# An antibody against a DUF2188 domain: reading the interface

A negatively charged glutamate sits where a loop of the target runs into a β-strand, within reach of both antibody chains. The target is a DUF2188 domain-containing protein from Bacillales, and the binder is an antibody Fv.

Target sequence: MKTFSVVPDANETSWYVKLEDVAPEEVYGSKDDALSAAEQMAKENTPSKVEIRDKDDNIQEEKRF

Starting design: VH: QVQLVQSGAEVKKPGSSVKVSCKASGGSVRNLVISWVRQAPGQGLEWMGWILPAFGSTNYAQKFQGRVIITADESSNTAYMELNSLKSEDTAVYYCAKDRSERLSPGRYRLNPAFDIWGQGTMVTVSS VL: DIVLTQTPLSLPVSLGDQASISCRSSQSLLKYNGESRLHWYLQKPGQSPKLLIYKASNRFSGVPDRFSGSGSGTDFTLKISRVEAEDLGVYFCSQGGDFFRTTFGAGTKLELK

The predicted pose of the binder on its target:
Amino acid sequence: MKTFSVVPDANETSWYVKLEDVAPEEVYGSKDDALSAAEQMAKENTPSKVEIRDKDDNIQEEKRF
Amino acid sequence: QVQLVQSGAEVKKPGSSVKVSCKASGGSVRNLVISWVRQAPGQGLEWMGWILPAFGSTNYAQKFQGRVIITADESSNTAYMELNSLKSEDTAVYYCAKDRSERLSPGRYRLNPAFDIWGQGTMVTVSS
Amino acid sequence: DIVLTQTPLSLPVSLGDQASISCRSSQSLLKYNGESRLHWYLQKPGQSPKLLIYKASNRFSGVPDRFSGSGSGTDFTLKISRVEAEDLGVYFCSQGGDFFRTTFGAGTKLELK
Repeated sequence: MKTFSVVPDANETSWYVKLEDVAPEEVYGSKDDALSAAEQMAKENTPSKVEIRDKDDNIQEEKRF
Repeated sequence: QVQLVQSGAEVKKPGSSVKVSCKASGGSVRNLVISWVRQAPGQGLEWMGWILPAFGSTNYAQKFQGRVIITADESSNTAYMELNSLKSEDTAVYYCAKDRSERLSPGRYRLNPAFDIWGQGTMVTVSS
Repeated sequence: DIVLTQTPLSLPVSLGDQASISCRSSQSLLKYNGESRLHWYLQKPGQSPKLLIYKASNRFSGVPDRFSGSGSGTDFTLKISRVEAEDLGVYFCSQGGDFFRTTFGAGTKLELK
């Protein structure tokens, strides 16, 4: 199962999509845009899940695909 | 082509602050990702942080966290780096540089921290 | 932070020599697409650094083809096939793989014997 994570920067002004421990290449100006991108990636790579994490790396939400 | 022109040399006392400017031309600072890099005399390069003005996002090297403030002003097309609580070891040439990051859409960038355009450098001397 | 180790720190050459500079990363710099986020710069005396190679092997615009970069993951090499006088200076590698936070190698001074 592949895990995609939506992760904010320290000031919550930008968001990244991570695949497991691989460093991201793109940054998003809103959480919603990052989440939409992560869900699209997850749907293309089932079985998968998307985790939304806070700045302390705690899981806030999770959705499976 | 984008060009970056920095403010002039400064001499400062320990405990004071400095604010170096980096004026962009040939493009809007809002569309750039700007880093600040310093070089002490005879030493290597040390990255201080970057700003992504379109998102209002900054990222600072841990060494400078709490002492550095990087900002951008779209109306003057200028980025700034402010370093507080100066010490003699802060004596260095300070560079601004843009990287090869690409704006893929208004809310999405592909980041690429390869610095292709550099300012001319600003010497900051900290002495008593 | 990701540490970049350059070797040698000083590289004396004669004009026309081949030169080879190594940069090793404490962590892999590979990204999703197999590219490595490792870049090379030349700083000539009294000048700002200039980009030579980006993403391990791509020559930046205007860089002569005697410069080439190779490597992937953790081990990277910059080669100069025939050193010219204008190539003298300090070469730095850099990376931006850790949430785009940049670090630099310590530099390699290319100088005449």

The structures here are computed, not measured, as is every judgement that binding rises, falls or holds. Numbering runs sequentially along each chain rather than following an antibody scheme.

That glutamate is target Glu25. At the start, heavy-chain CDR-H3 forms backbone hydrogen bonds with target Glu25, Val27 and Gly29, while the light chain covers the preceding loop and nearby Tyr16. Each mutant is built on, and compared with, the best design so far: the working design.

## CDR-L1 and the base of CDR-H3

Light-chain Lys31 packs against target Glu25. Does p.Lys31Gly reduce the binder's hold?

Prediction: no, the hold becomes firmer, and this mutant becomes the working design. Gly31 only grazes target Val22, but light-chain Arg37 gains a salt bridge to Glu25. Heavy-chain Ser57 loses its hydrogen bond to target Ser14. Removing the lysine may give the arginine access to the carboxylate.

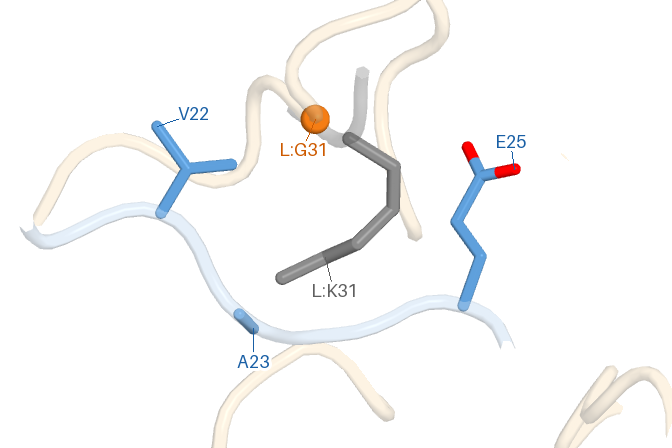
Light-chain p.Lys31Gly beside target Val22, Ala23 and Glu25, with the old side chain gray, the new one orange and target residues blue. Each close-up shows one of several predicted models, with close polar atoms joined by dashes; a bond that most other predictions lack is treated as absent in the text.

Heavy-chain Arg100, in CDR-H3, has no lasting contact with the target. Could p.Arg100Asn cost some grip?

Prediction: no, the grip stays about as before. Asn100 makes no lasting contact either, which suggests this charge matters little. The substitution is set aside.

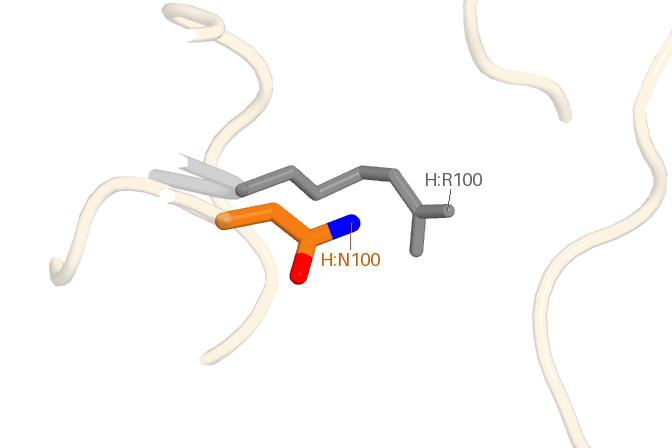
Heavy-chain p.Arg100Asn, with no target residue near enough to draw.

Light-chain Tyr32 rests on target Leu19 and Val22. Is a mutant combining p.Tyr32Asp with heavy-chain p.Arg100Asn at least as good as the working design?

Prediction: yes, it roughly matches it, though it is not adopted. Asp32 gives up the hydrophobic packing and brings a negative charge near target Glu25, while Asn100 stays out of contact. The contacts do not explain why this costs so little.

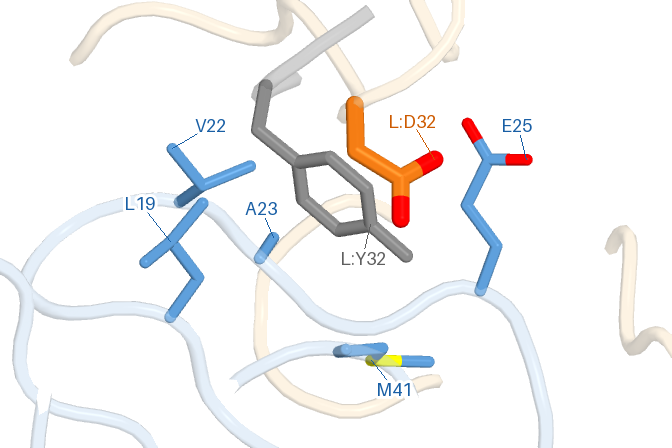
Light-chain p.Tyr32Asp with target Leu19, Val22, Ala23, Glu25 and Met41.

## Around the rim: CDR-H2, CDR-L1 and CDR-L3

Heavy-chain Ser57, in CDR-H2, hydrogen-bonds to target Thr13. If we introduce p.Ser57Thr, does binding go down?

Prediction: no, it holds steady. Thr57 bonds to target Thr13 and Ser14 and packs against Asp9. Keeping a hydroxyl probably preserves what this polar patch needs. The working design retains serine.

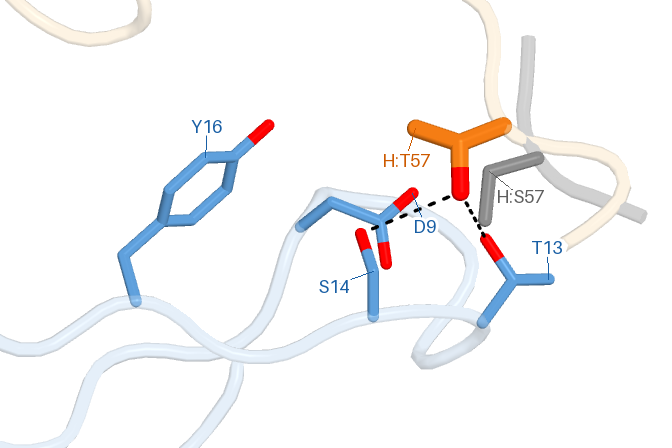
Heavy-chain p.Ser57Thr with target Asp9, Thr13, Ser14 and Tyr16.

Besides its salt bridge to target Glu25, light-chain Arg37 packs on Ala23 and bonds to the backbone of Ala23 and Pro24. Does p.Arg37Asn affect binding?

Prediction: it doesn't appear to. Asn37 merely brushes Ala23, and light-chain Phe99 picks up target Val7. Arg37 is kept, but its salt bridge seems dispensable, which cautions against crediting it alone for the earlier gain.

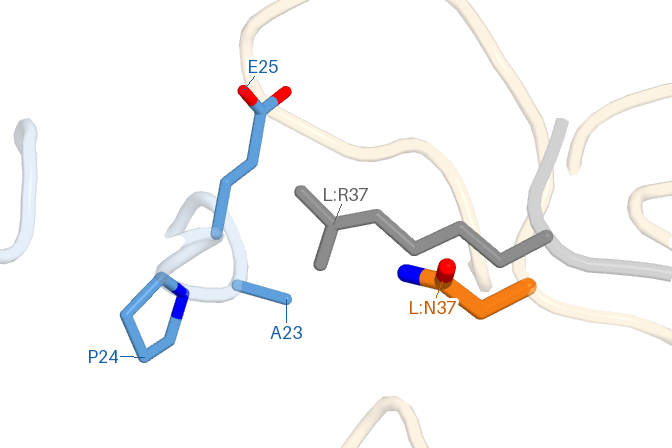
Light-chain p.Arg37Asn with target Ala23, Pro24 and Glu25.

Light-chain Phe99, in CDR-L3, lies against target Lys18 and Pro24. What verdict would you give p.Phe99Tyr?

Prediction: neutral; binding is essentially flat. Tyr99 packs on target Val7, Tyr16 and Pro24, so either aromatic ring seems able to cover this surface. Phenylalanine stays.

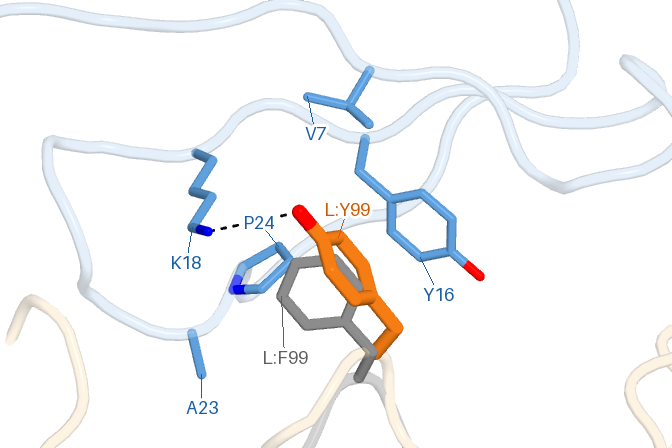
Light-chain p.Phe99Tyr with target Val7, Tyr16, Lys18, Ala23 and Pro24.

## Where the chains meet over the target loop

Heavy-chain Pro113, in CDR-H3, makes no steady target contact, and light-chain Tyr32 still rests on target Leu19 and Val22. Does pairing p.Pro113Asn with p.Tyr32Asp weaken the hold?

Prediction: no, the hold strengthens, and both substitutions enter the working design. Asn113 stays off the target. Asp32 packs against target Glu25 despite their like charges, and both it and light-chain Leu30 make backbone hydrogen bonds with target Ala23. Light-chain Lys55 gains a salt bridge to Glu25 and light-chain Phe100 reaches target Val27, while Arg37 loses its bond to Pro24.

CDR-L1 appears to settle differently against the target. Asp32 brought no gain with its earlier partner, so replacing the rigid proline may help, but neither substitution is tested alone.

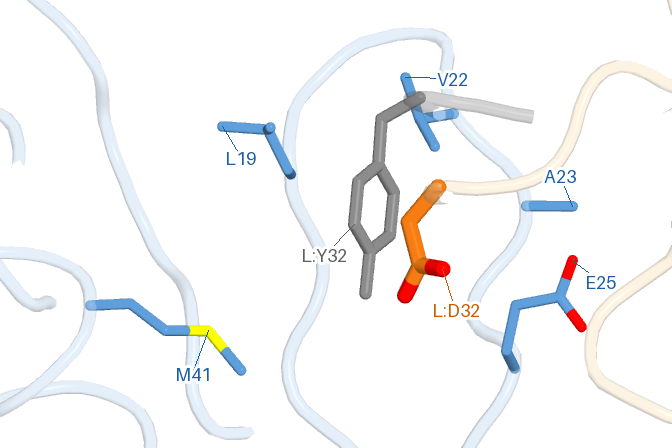
Light-chain p.Tyr32Asp with target Leu19, Val22, Ala23, Glu25 and Met41.

Heavy-chain Arg110 forms a salt bridge with target Glu26, and light-chain Phe100 packs on target Tyr16 and the stretch from Pro24 to Val27. Could p.Arg110Tyr together with p.Phe100Tyr cost the binder some grip?

Prediction: yes, the grip loosens greatly, and the pair is discarded. Tyr110 trades the salt bridge for packing and a hydrogen bond with target Glu25. Tyr100 keeps the ring's contacts and adds a bond to the Glu26 backbone. Elsewhere, heavy-chain Thr58 gains bonds to target Asn11, but the Ser57 bond to Thr13 and the Arg37 salt bridge disappear. Lost charge pairing or a hydroxyl crowding a snug site could be responsible; this mutant cannot separate them.

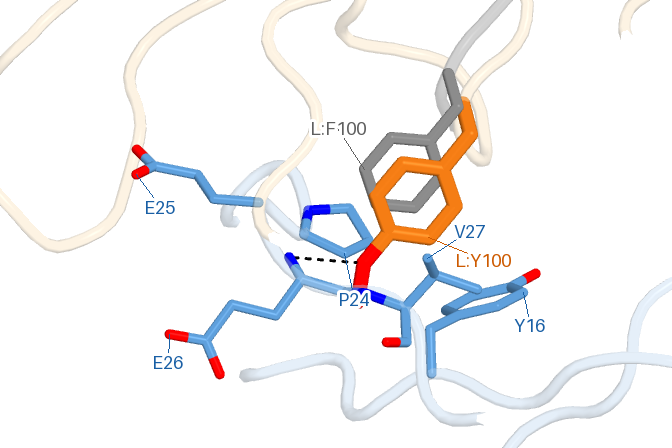
Light-chain p.Phe100Tyr with target Tyr16, Pro24, Glu25, Glu26 and Val27.

## The flanks: CDR-H2, CDR-L1 and CDR-H1

Heavy-chain Ser57 now bonds to both the side chain and backbone of target Thr13. Does p.Ser57Leu at least match the working design?

Prediction: no, it falls far short and is dropped. Leu57 packs on target Ser14, but its side chain cannot hydrogen-bond. Since threonine was tolerated, the likely requirement is a small side chain with a hydroxyl.

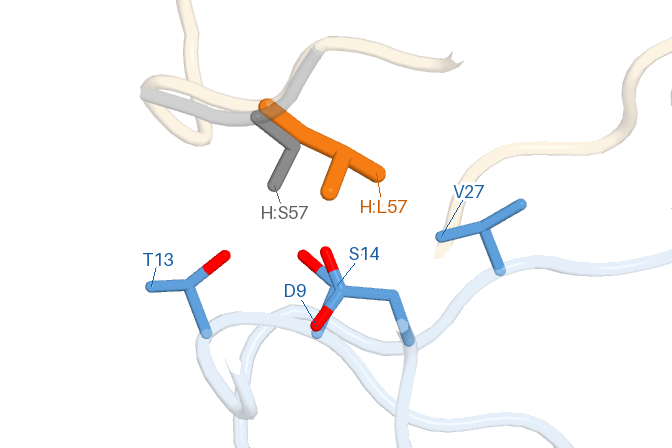
Heavy-chain p.Ser57Leu with target Asp9, Thr13, Ser14 and Val27.

Light-chain Leu30 meets target Ala23 backbone to backbone. With p.Leu30Val, does binding drop?

Prediction: no, it stays level. Val30 keeps that hydrogen bond, and the backbone of light-chain Asp32 gains one to target Glu25. A main-chain contact plausibly depends little on the side chain. Leucine remains.

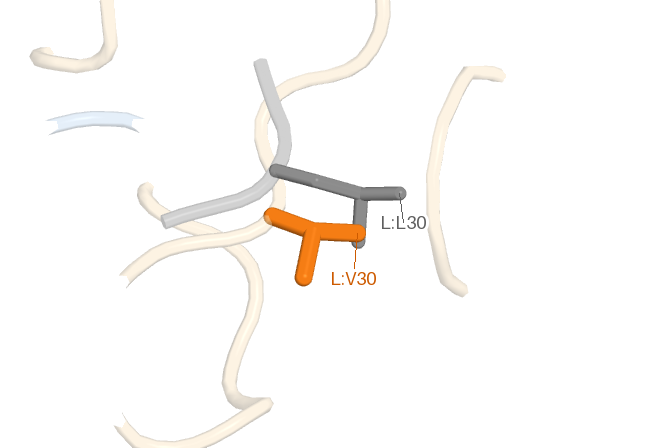
Light-chain p.Leu30Val, with no target residue close enough to show.

Light-chain Leu30 has its backbone bond to target Ala23, while light-chain Arg37 packs against Glu25 and pairs with its charge. Do p.Leu30Asn and p.Arg37Gly together affect binding?

Prediction: they don't appear to, and neither is kept. Asn30 preserves the backbone bond, whereas Gly37 has no steady contact. Light-chain Asp32 loses its Ala23 bond and Glu25 packing, and Lys55 loses its salt bridge. Tolerance of these losses suggests that charge pairing with Glu25 is optional.

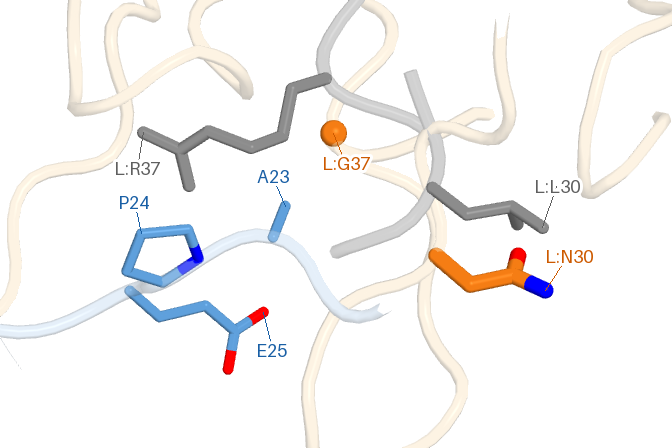
Light-chain p.Leu30Asn and p.Arg37Gly with target Ala23, Pro24 and Glu25.

Heavy-chain Asn31, in CDR-H1, has no persistent contact with the target. How would you judge p.Asn31Asp?

Prediction: neutral; binding barely moves. Asp31 also stays clear, presumably too distant for its charge to matter. The working design is unchanged.

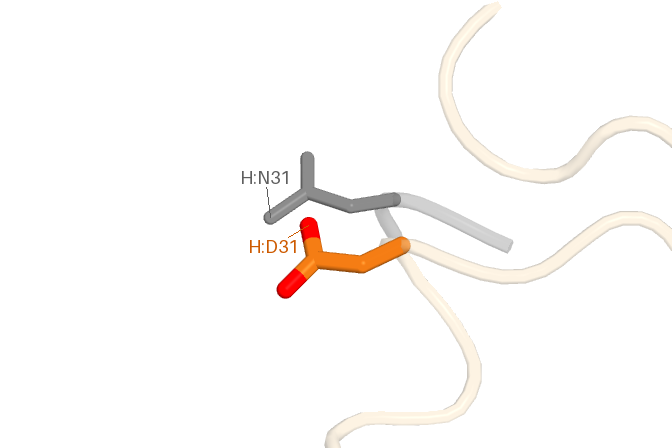
Heavy-chain p.Asn31Asp, with no target residue within drawing range.

## CDR-H3 and the loops beside it

Neither heavy-chain Arg100 nor light-chain Ser36, in CDR-L1, steadily touches the target. Does combining p.Arg100Asn with p.Ser36Asn reduce the hold?

Prediction: no, the hold becomes firmer, and both are carried forward. Neither asparagine makes a steady contact. In the light chain, Asp32 now packs on target Val22, Arg37 bonds to the Ala23 backbone, and Glu35 approaches the like-charged Glu25. The backbone bonds from Leu30 and Asp32 to Ala23 vanish, as does the packing of heavy-chain Leu111 on target Val27.

These shifts offer no clear explanation, though an indirect effect on loop shape is possible. Asn100 alone was neutral in an earlier design, but Ser36Asn is never isolated, so the credit stays with the pair.

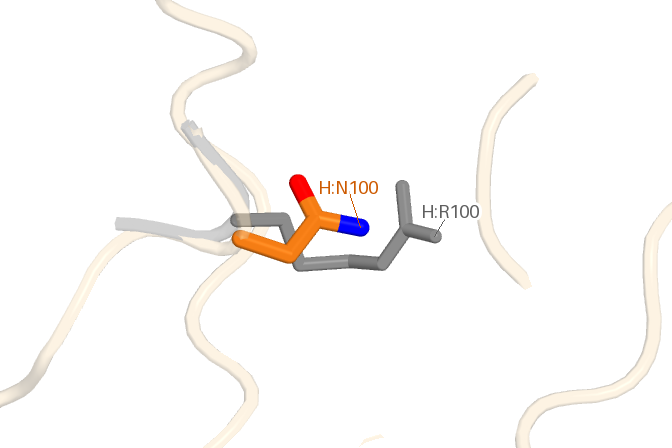
Heavy-chain p.Arg100Asn, with no target residue near enough to appear.

Heavy-chain Leu111 makes a backbone hydrogen bond with target Glu25. Could p.Leu111Tyr cost some grip?

Prediction: yes, the grip loosens sharply, so leucine stays. Tyr111 keeps the bond and packs on target Val27, and light-chain Asp32 reaches target Leu19. However, light-chain Phe99 leaves target Lys18 and Val22, and Arg37 loses its Ala23 bond. The larger ring may push the light chain out of position.

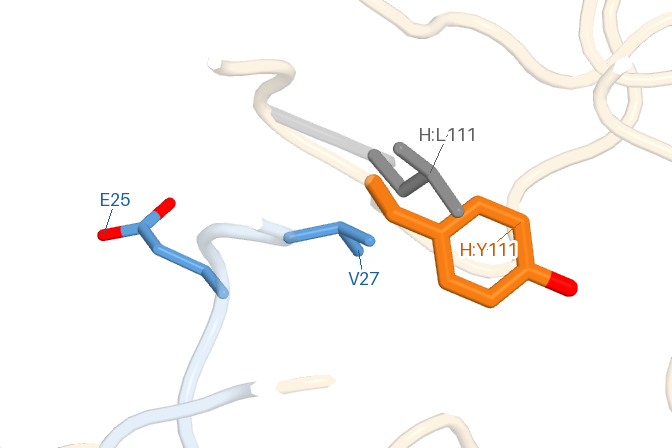
Heavy-chain p.Leu111Tyr with target Glu25 and Val27.

Heavy-chain Ser57 bonds to target Thr13, while heavy-chain Arg108 forms a salt bridge with target Glu26 and lies against Tyr28. Does p.Ser57Leu plus p.Arg108Ser measure up to the working design?

Prediction: no, it falls far below, and neither is adopted. The complex cannot be modelled confidently, so no new contacts can be described. Leu57 was already very costly alone, leaving the effect of losing Arg108 unknown.

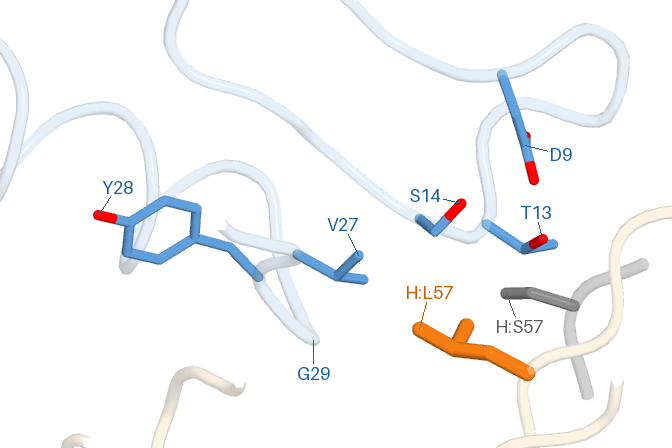
Heavy-chain p.Ser57Leu with target Asp9, Thr13, Ser14, Val27, Tyr28 and Gly29.

## The assembled complex

The best design carries light-chain p.Lys31Gly, p.Tyr32Asp and p.Ser36Asn with heavy-chain p.Arg100Asn and p.Pro113Asn. It is predicted to bind far better than the start, and its interface is modelled with confidence.

Final design: VH: QVQLVQSGAEVKKPGSSVKVSCKASGGSVRNLVISWVRQAPGQGLEWMGWILPAFGSTNYAQKFQGRVIITADESSNTAYMELNSLKSEDTAVYYCAKDNSERLSPGRYRLNNAFDIWGQGTMVTVSS VL: DIVLTQTPLSLPVSLGDQASISCRSSQSLLGDNGENRLHWYLQKPGQSPKLLIYKASNRFSGVPDRFSGSGSGTDFTLKISRVEAEDLGVYFCSQGGDFFRTTFGAGTKLELK

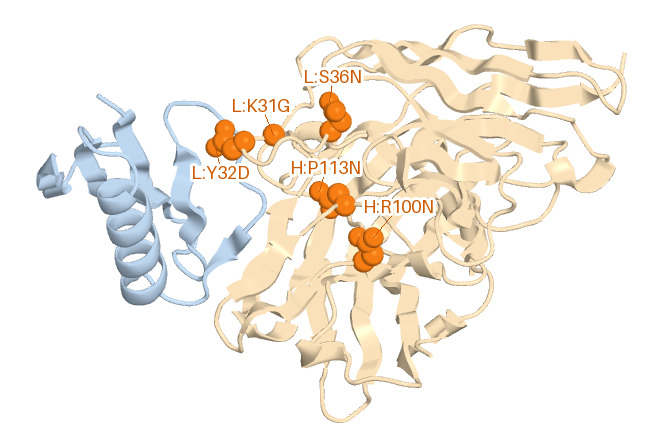
The final complex, with the target pale blue, the binder pale orange and side chains that differ from the start as orange spheres.

## What this target wants

The predictions favor a CDR-H3 that pairs its backbone with the target's edge: heavy-chain Gly107 with Gly29, Tyr109 with Val27, and Leu111 with Glu25. Heavy-chain Arg108 and Arg110 supply positive charge to target Glu26. Both are worth keeping, although neither was changed alone.

Aromatic rings cover the flanking surfaces. Heavy-chain Phe55, never varied, lies over target Val27 to Gly29, while light-chain Phe99 and Phe100 cover Tyr16 and Pro24. Position 99 also accepts tyrosine. Facing target Thr13, heavy-chain position 57 favors a small hydroxyl side chain, serine or threonine.

Around target Glu25, room and loop shape seem to matter more than any single salt bridge. Glycine is favored over lysine at light-chain 31, while light-chain 30 and 37 tolerate change.

The predictions argue against leucine at heavy-chain 57, tyrosine at heavy-chain 111, and tyrosines together at heavy-chain 110 and light-chain 100. An added contact is no assurance of better predicted binding, so check what each substitution does to its neighbours.